An aspartate on a helix of the target, a hemerythrin-like domain-containing protein from Variovorax, offers its negative charge to the binder, a nanobody.

Target sequence: MLAAECAWAILRAEHVRTRELLARLETAMKAGGEAGVRQQARSAIEAIERLQAFEETTHRPKGVVMLNMLRGRSSEADGLLDQLDSESERCSGLLAQAKILLASAESGDNTGADVDADALLRQHRQLMSAHLDKEDTLLHSHTALLLSPEEWAAVVSSISKEVGAARKRGHRRSPLRGQVPKPAG

Starting nanobody: QVQLVESGGGLVQAGGSLRLSCAASGFTSDSYIMRWYRQAPGKEREWVAAIENVLGFTYYADSVKGRFTISRDNAKNTVYLQMNSLKPEDTAVYYCNVLLLLPFPPLVSYWGQGTQVTVSA

Here is the predicted structure of the unmutated complex.
Amino acid sequence: MLAAECAWAILRAEHVRTRELLARLETAMKAGGEAGVRQQARSAIEAIERLQAFEETTHRPKGVVMLNMLRGRSSEADGLLDQLDSESERCSGLLAQAKILLASAESGDNTGADVDADALLRQHRQLMSAHLDKEDTLLHSHTALLLSPEEWAAVVSSISKEVGAARKRGHRRSPLRGQVPKPAG
Amino acid sequence: QVQLVESGGGLVQAGGSLRLSCAASGFTSDSYIMRWYRQAPGKEREWVAAIENVLGFTYYADSVKGRFTISRDNAKNTVYLQMNSLKPEDTAVYYCNVLLLLPFPPLVSYWGQGTQVTVSA
């Protein structure tokens, strides 16, 4: 199996996991009723935190080397990377803002915080879905075209290190932020 | 400066209709939620309806579902609240509000001055 096919098989499997976590978040938001608003909020916060943790500690670190190697190869690829970075930052902000509103709703706030959070999470779901589709199609195509076999070997090596590190974090639950260089914004 | 100007309030008999408008200006966010609240004399302000601008989803409080419709005119940056089958308990000052979703935290909202709706028995 080519190194590129190996790398993208792992990254696409993680995109499937992200979509599963998004579906669980959507289910948590739909489980409400008047008596369940506080429990709905708690469940949604937990689902958001699982999504954030997966992105920060499992998925994002695996893409860093590949994205850094692609940067600078063409103006079209750089434009795609800028768009993906902007979308990722926006998705992160939508989740953070939704958590603030859900915490207020969990505390009994009746001023529409749960409605506002639902609106943010619908925008997040739409944006994240489009973002993952771009990664699975456009980003895949650009990396397949522009990275050399030697660069793909380095990408696969980086991904393998992150899989080993994730297994150890799963046993201990430790902070991992900072183990891989932060992508340029 | 962000400005929200409500209009369309007035006196109407029970069963009647009114259409409120909220003209919004002074912000450049690509993502926001326009909301209507109301406050009856001696009561706390309550949320009534909302519309978000990106996907166009609408939301309603249970007390107004089926009677009120929120809508948006993209060309005029104006939000409307069509109020049908009005009841005396709908009597209140109606406030327009915008929640700006970008830039990121903290969340920021702005209020209009309000428009009086009075529904006579």

That aspartate is D116, and the nanobody's R35 forms a salt bridge with it. CDR2 lies along the same stretch of the target, while CDR3 reaches toward Q97, I100 and L101. Numbering is sequential along each chain. All structures and binding outcomes here are computed, and none is backed by measurement. Each mutant is built on the incumbent, the best design so far, and compared with it.

## Mutant 1

Problem: What does P103R do in CDR3?

Solution: It is predicted to improve binding and becomes the incumbent. Arginine, like proline, only grazes the target's Q97, so the contacts leave the gain unexplained.

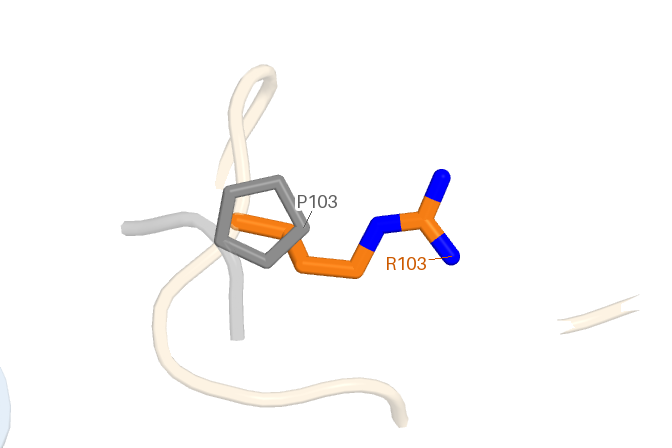
P103R, with no target residue near enough to draw; close-ups show old side chains in gray, new ones in orange and target residues in blue. Only one of the repeated predictions is pictured each time, with dashes for its possible hydrogen bonds; the text follows the consensus of the predictions, so the two can differ.

## Mutant 2

Problem: How does S31N in CDR1 fare?

Solution: It ranks about level, and the incumbent stays. Asparagine preserves serine's hydrogen bond to the target's Q123 and also touches R90, while the binder's R103 pairs with the target's E89. These additions bring no evident advantage.

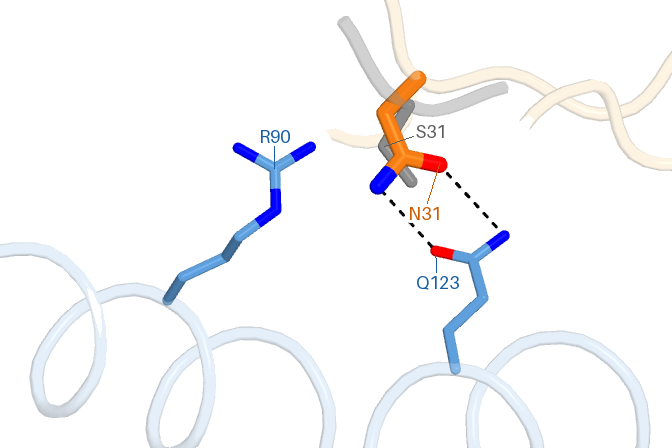
S31N with the target's R90 and Q123.

## Mutant 3

Problem: What follows from R35Y/N53L/V54L/Y59F, across CDR1 and CDR2?

Solution: Predicted affinity decreases sharply, and the mutant cannot be placed reliably. Tyrosine cannot reproduce R35's salt bridge to the target's D116, a plausible cost, but the four substitutions cannot be judged separately.

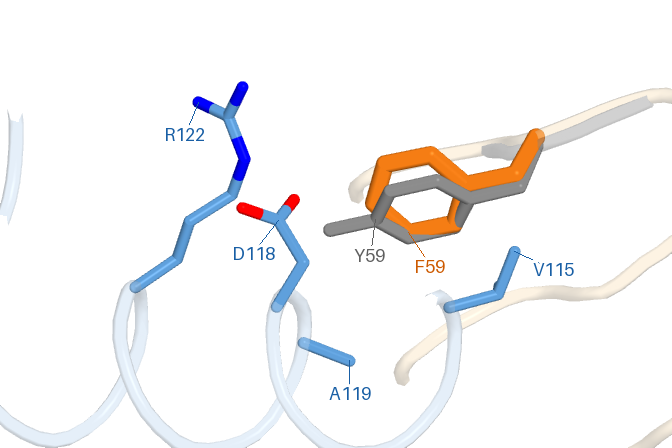
Y59F, laid onto the incumbent's pose, with the target's V115, D118, A119 and R122.

## Mutant 4

Problem: What is the effect of L102V in CDR3?

Solution: It underperforms in silico. The backbone hydrogen bond to the target's Q97 survives, but leucine's contacts with R90, G93 and L94 vanish. Valine is probably too short to reach them.

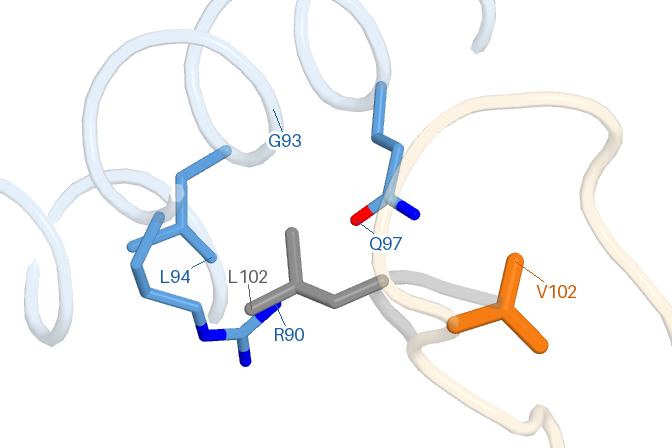
L102V with the target's R90, G93, L94 and Q97.

## Mutant 5

Problem: And L102P, at the same position?

Solution: This is expected to be a much weaker binder. Again the bond to Q97 remains and the side-chain contacts go, and the binder's I33 also leaves the target's A119. Proline may compound its short reach by constraining the loop.

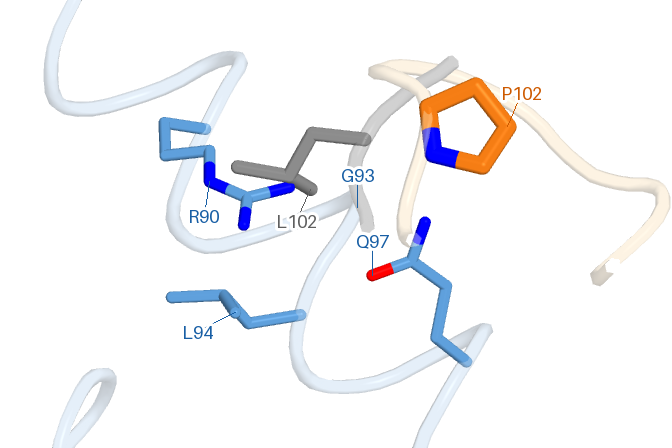
L102P with the target's R90, G93, L94 and Q97.

## Mutant 6

Problem: How does CDR3 respond to L107F?

Solution: The mutant ranks far worse. Leucine lies against the target's Q97, I100 and L101, whereas phenylalanine misses Q97. The binder's P106 picks up Q97 and I100, suggesting that the rigid ring shifts the loop.

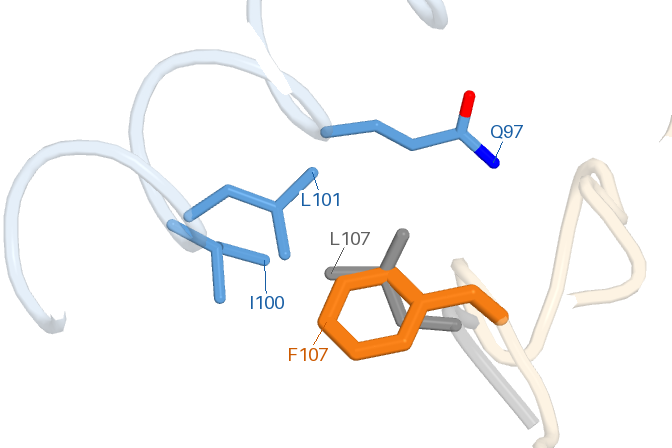
L107F with the target's Q97, I100 and L101.

## Mutant 7

Problem: What does Y59H do in CDR2?

Solution: It is predicted to impair binding severely, and no trustworthy complex emerges. Tyrosine covers the target's V115, D118 and A119 and hydrogen-bonds to D118 and R122. The smaller, polar histidine ring may cover the nonpolar part of this patch poorly.

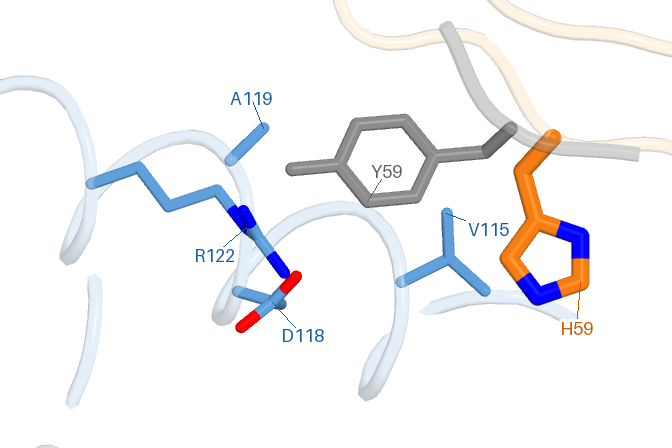
Y59H with the target's V115, D118, A119 and R122.

## Mutant 8

Problem: How does Y32V/A50I/Y59W/L107Y, spanning all three CDRs, compare?

Solution: It underperforms badly in silico, with its placement uncertain. Y32 has no lasting target contact, but the other substitutions add bulk at or near the interface, including A50I beside the target's V115. Crowding is possible, though no single cause is isolated.

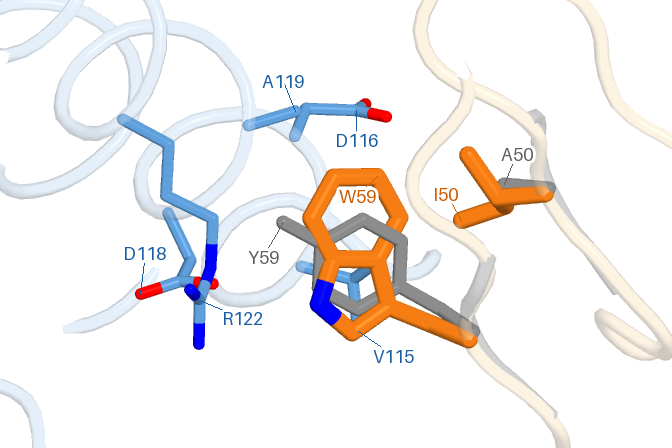
Y59W and A50I, laid onto the incumbent's pose, with the target's V115, D116, D118, A119 and R122.

## Mutant 9

Problem: What comes of E52T/L99N, in CDR2 and CDR3?

Solution: Predicted affinity decreases steeply, leaving no dependable binding geometry. In the incumbent, E52 touches the target's A119 and hydrogen-bonds to Q123, while L99 rests against D116. Threonine's shorter reach, asparagine's polarity or both could be responsible.

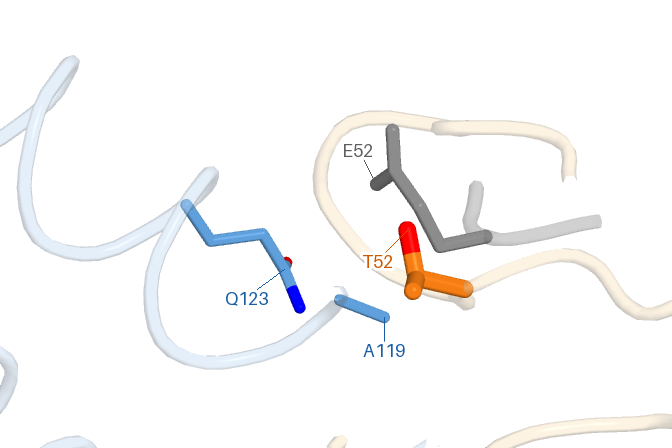
E52T with the target's A119 and Q123.

## Mutant 10

Problem: Where does S31T/V54G, in CDR1 and CDR2, rank?

Solution: It ranks far worse and finds no convincing position on the target. Both original residues contact the target's Q123. Glycine removes a side chain there and threonine adds a branch, and either might disturb the fit.

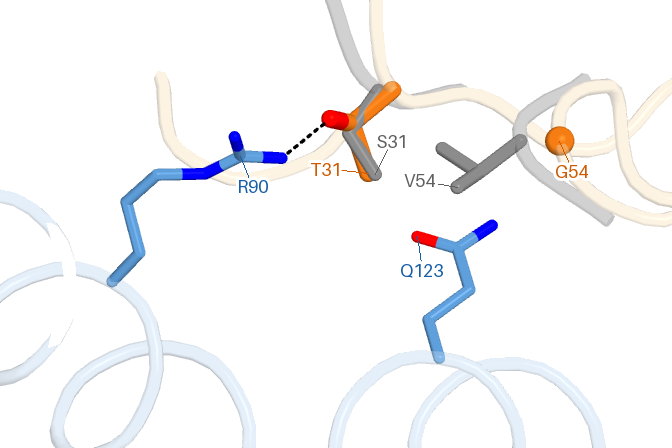
S31T and V54G with the target's R90 and Q123.

## Mutant 11

Problem: What results from S31N/R35K/P105G/L107M, in CDR1 and CDR3?

Solution: It is expected to be a stronger binder, and all four substitutions carry forward. N31 keeps the hydrogen bond to the target's Q123, K35 keeps the salt bridge and nestles against D116, and M107 retains Q97, I100 and L101. Position 105 has no persistent contact before or after, and I33 loses the target's A119. Flexible methionine and glycine may help CDR3 settle, but the credit belongs to the set.

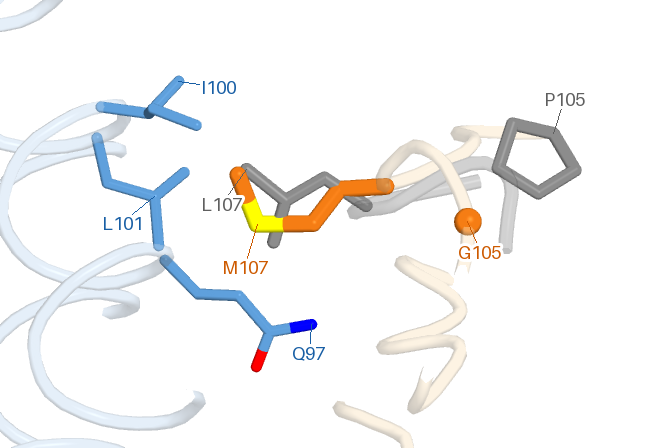
L107M and P105G with the target's Q97, I100 and L101.

## Mutant 12

Problem: How does F57G/Y59F in CDR2 perform?

Solution: It outperforms the incumbent in silico and replaces it. G57 gives up contact with the target's R122. F59 lacks tyrosine's hydrogen bonds but lies against V115, A119 and R122. Those bonds are thus dispensable in this setting, and a nonpolar ring may suffice. Neither substitution is tested alone.

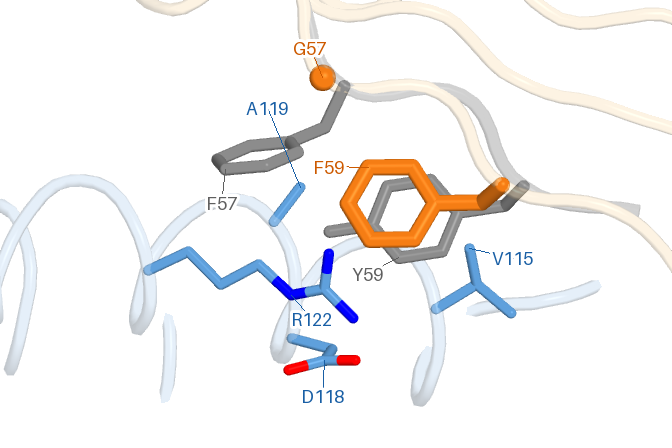
Y59F and F57G with the target's V115, D118, A119 and R122.

## Mutant 13

Problem: What happens with I33N/L55A/L101S/F104D, spread over the CDRs?

Solution: The set is predicted to impair binding greatly, and the complex is poorly defined. The original hydrophobic side chains meet the target's D116 (I33), R122, Q123 and Q126 (L55), L120 (L101) and E89 (F104). Smaller or polar replacements probably sacrifice packing, and D104 could repel E89.

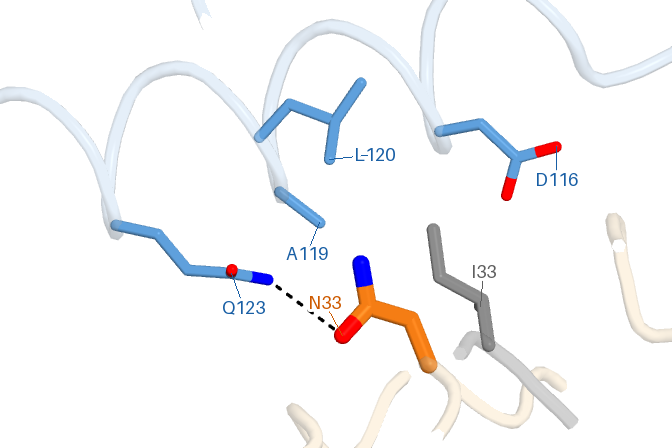
I33N with the target's D116, A119, L120 and Q123.

## Mutant 14

Problem: What does V54W/L101I change, in CDR2 and CDR3?

Solution: Predicted affinity is essentially unchanged, so the incumbent stands. Tryptophan keeps the target's Q123 and extends to R90, L94 and L127, while isoleucine still meets L120. The broader contact yields no net benefit in this pairing.

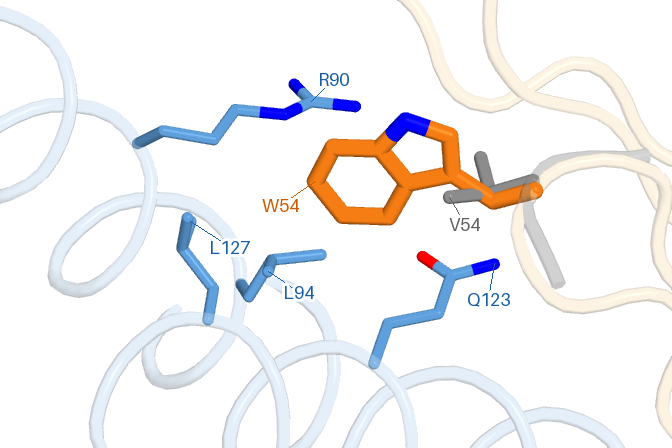
V54W with the target's R90, L94, Q123 and L127.

## Mutant 15

Problem: How does E52R/L55E/L101F/F104E, in CDR2 and CDR3, fare?

Solution: It is expected to be a far weaker binder, without a credible docking arrangement. The set reverses the charge of a partner of the target's Q123, makes L55 acidic, enlarges the residue facing L120 and puts an acid near E89. Any of these could contribute.

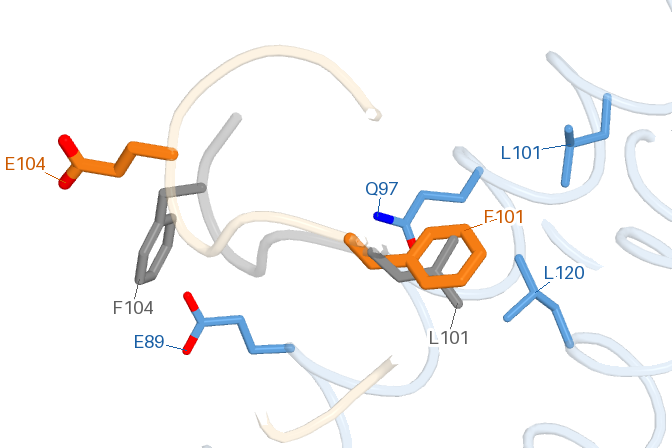
L101F and F104E, laid onto the incumbent's pose, with the target's E89, Q97, L101 and L120.

## What the target wants

The best design is mutant 12, carrying S31N/R35K/F57G/Y59F/P103R/P105G/L107M. It ranks far better than the start, and its interface is predicted with confidence.

Final nanobody: QVQLVESGGGLVQAGGSLRLSCAASGFTSDNYIMKWYRQAPGKEREWVAAIENVLGGTFYADSVKGRFTISRDNAKNTVYLQMNSLKPEDTAVYYCNVLLLLRFGPMVSYWGQGTQVTVSA

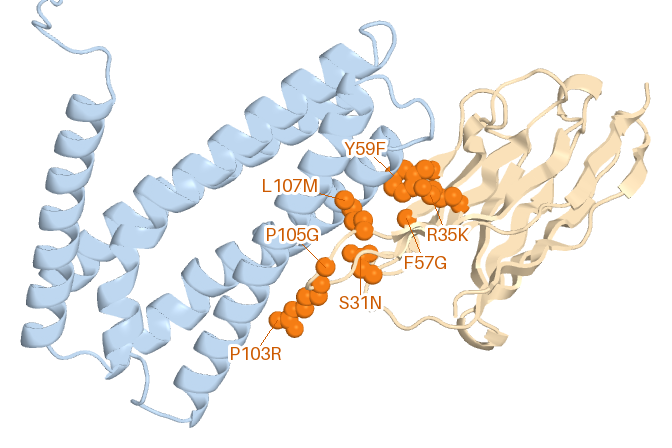
The final complex, with the target pale blue, the binder pale orange and side chains that differ from the start as orange spheres.

The predictions favor a positive side chain at binder position 35 for the target's D116, flanked by hydrophobic I33 and L99. They favor hydrogen-bonding partners for the target's Q123 at binder positions 31 and 52, with V54 and L55 alongside, and a phenyl ring at 59 over the target's V115, A119 and R122. Framework Y37 and W47, never varied, meet the target's T111 and V115.

In CDR3, the predictions favor an aliphatic residue at 101 against the target's L120, leucine at 102, arginine at 103, which finally pairs with the target's E89, and a flexible, nonaromatic chain at 107 for the target's Q97, I100 and L101.

They disfavor valine or proline at 102, histidine at 59 and phenylalanine at 107. Making several hydrophobic contact residues small or polar also fares poorly, though that evidence comes only from combined substitutions.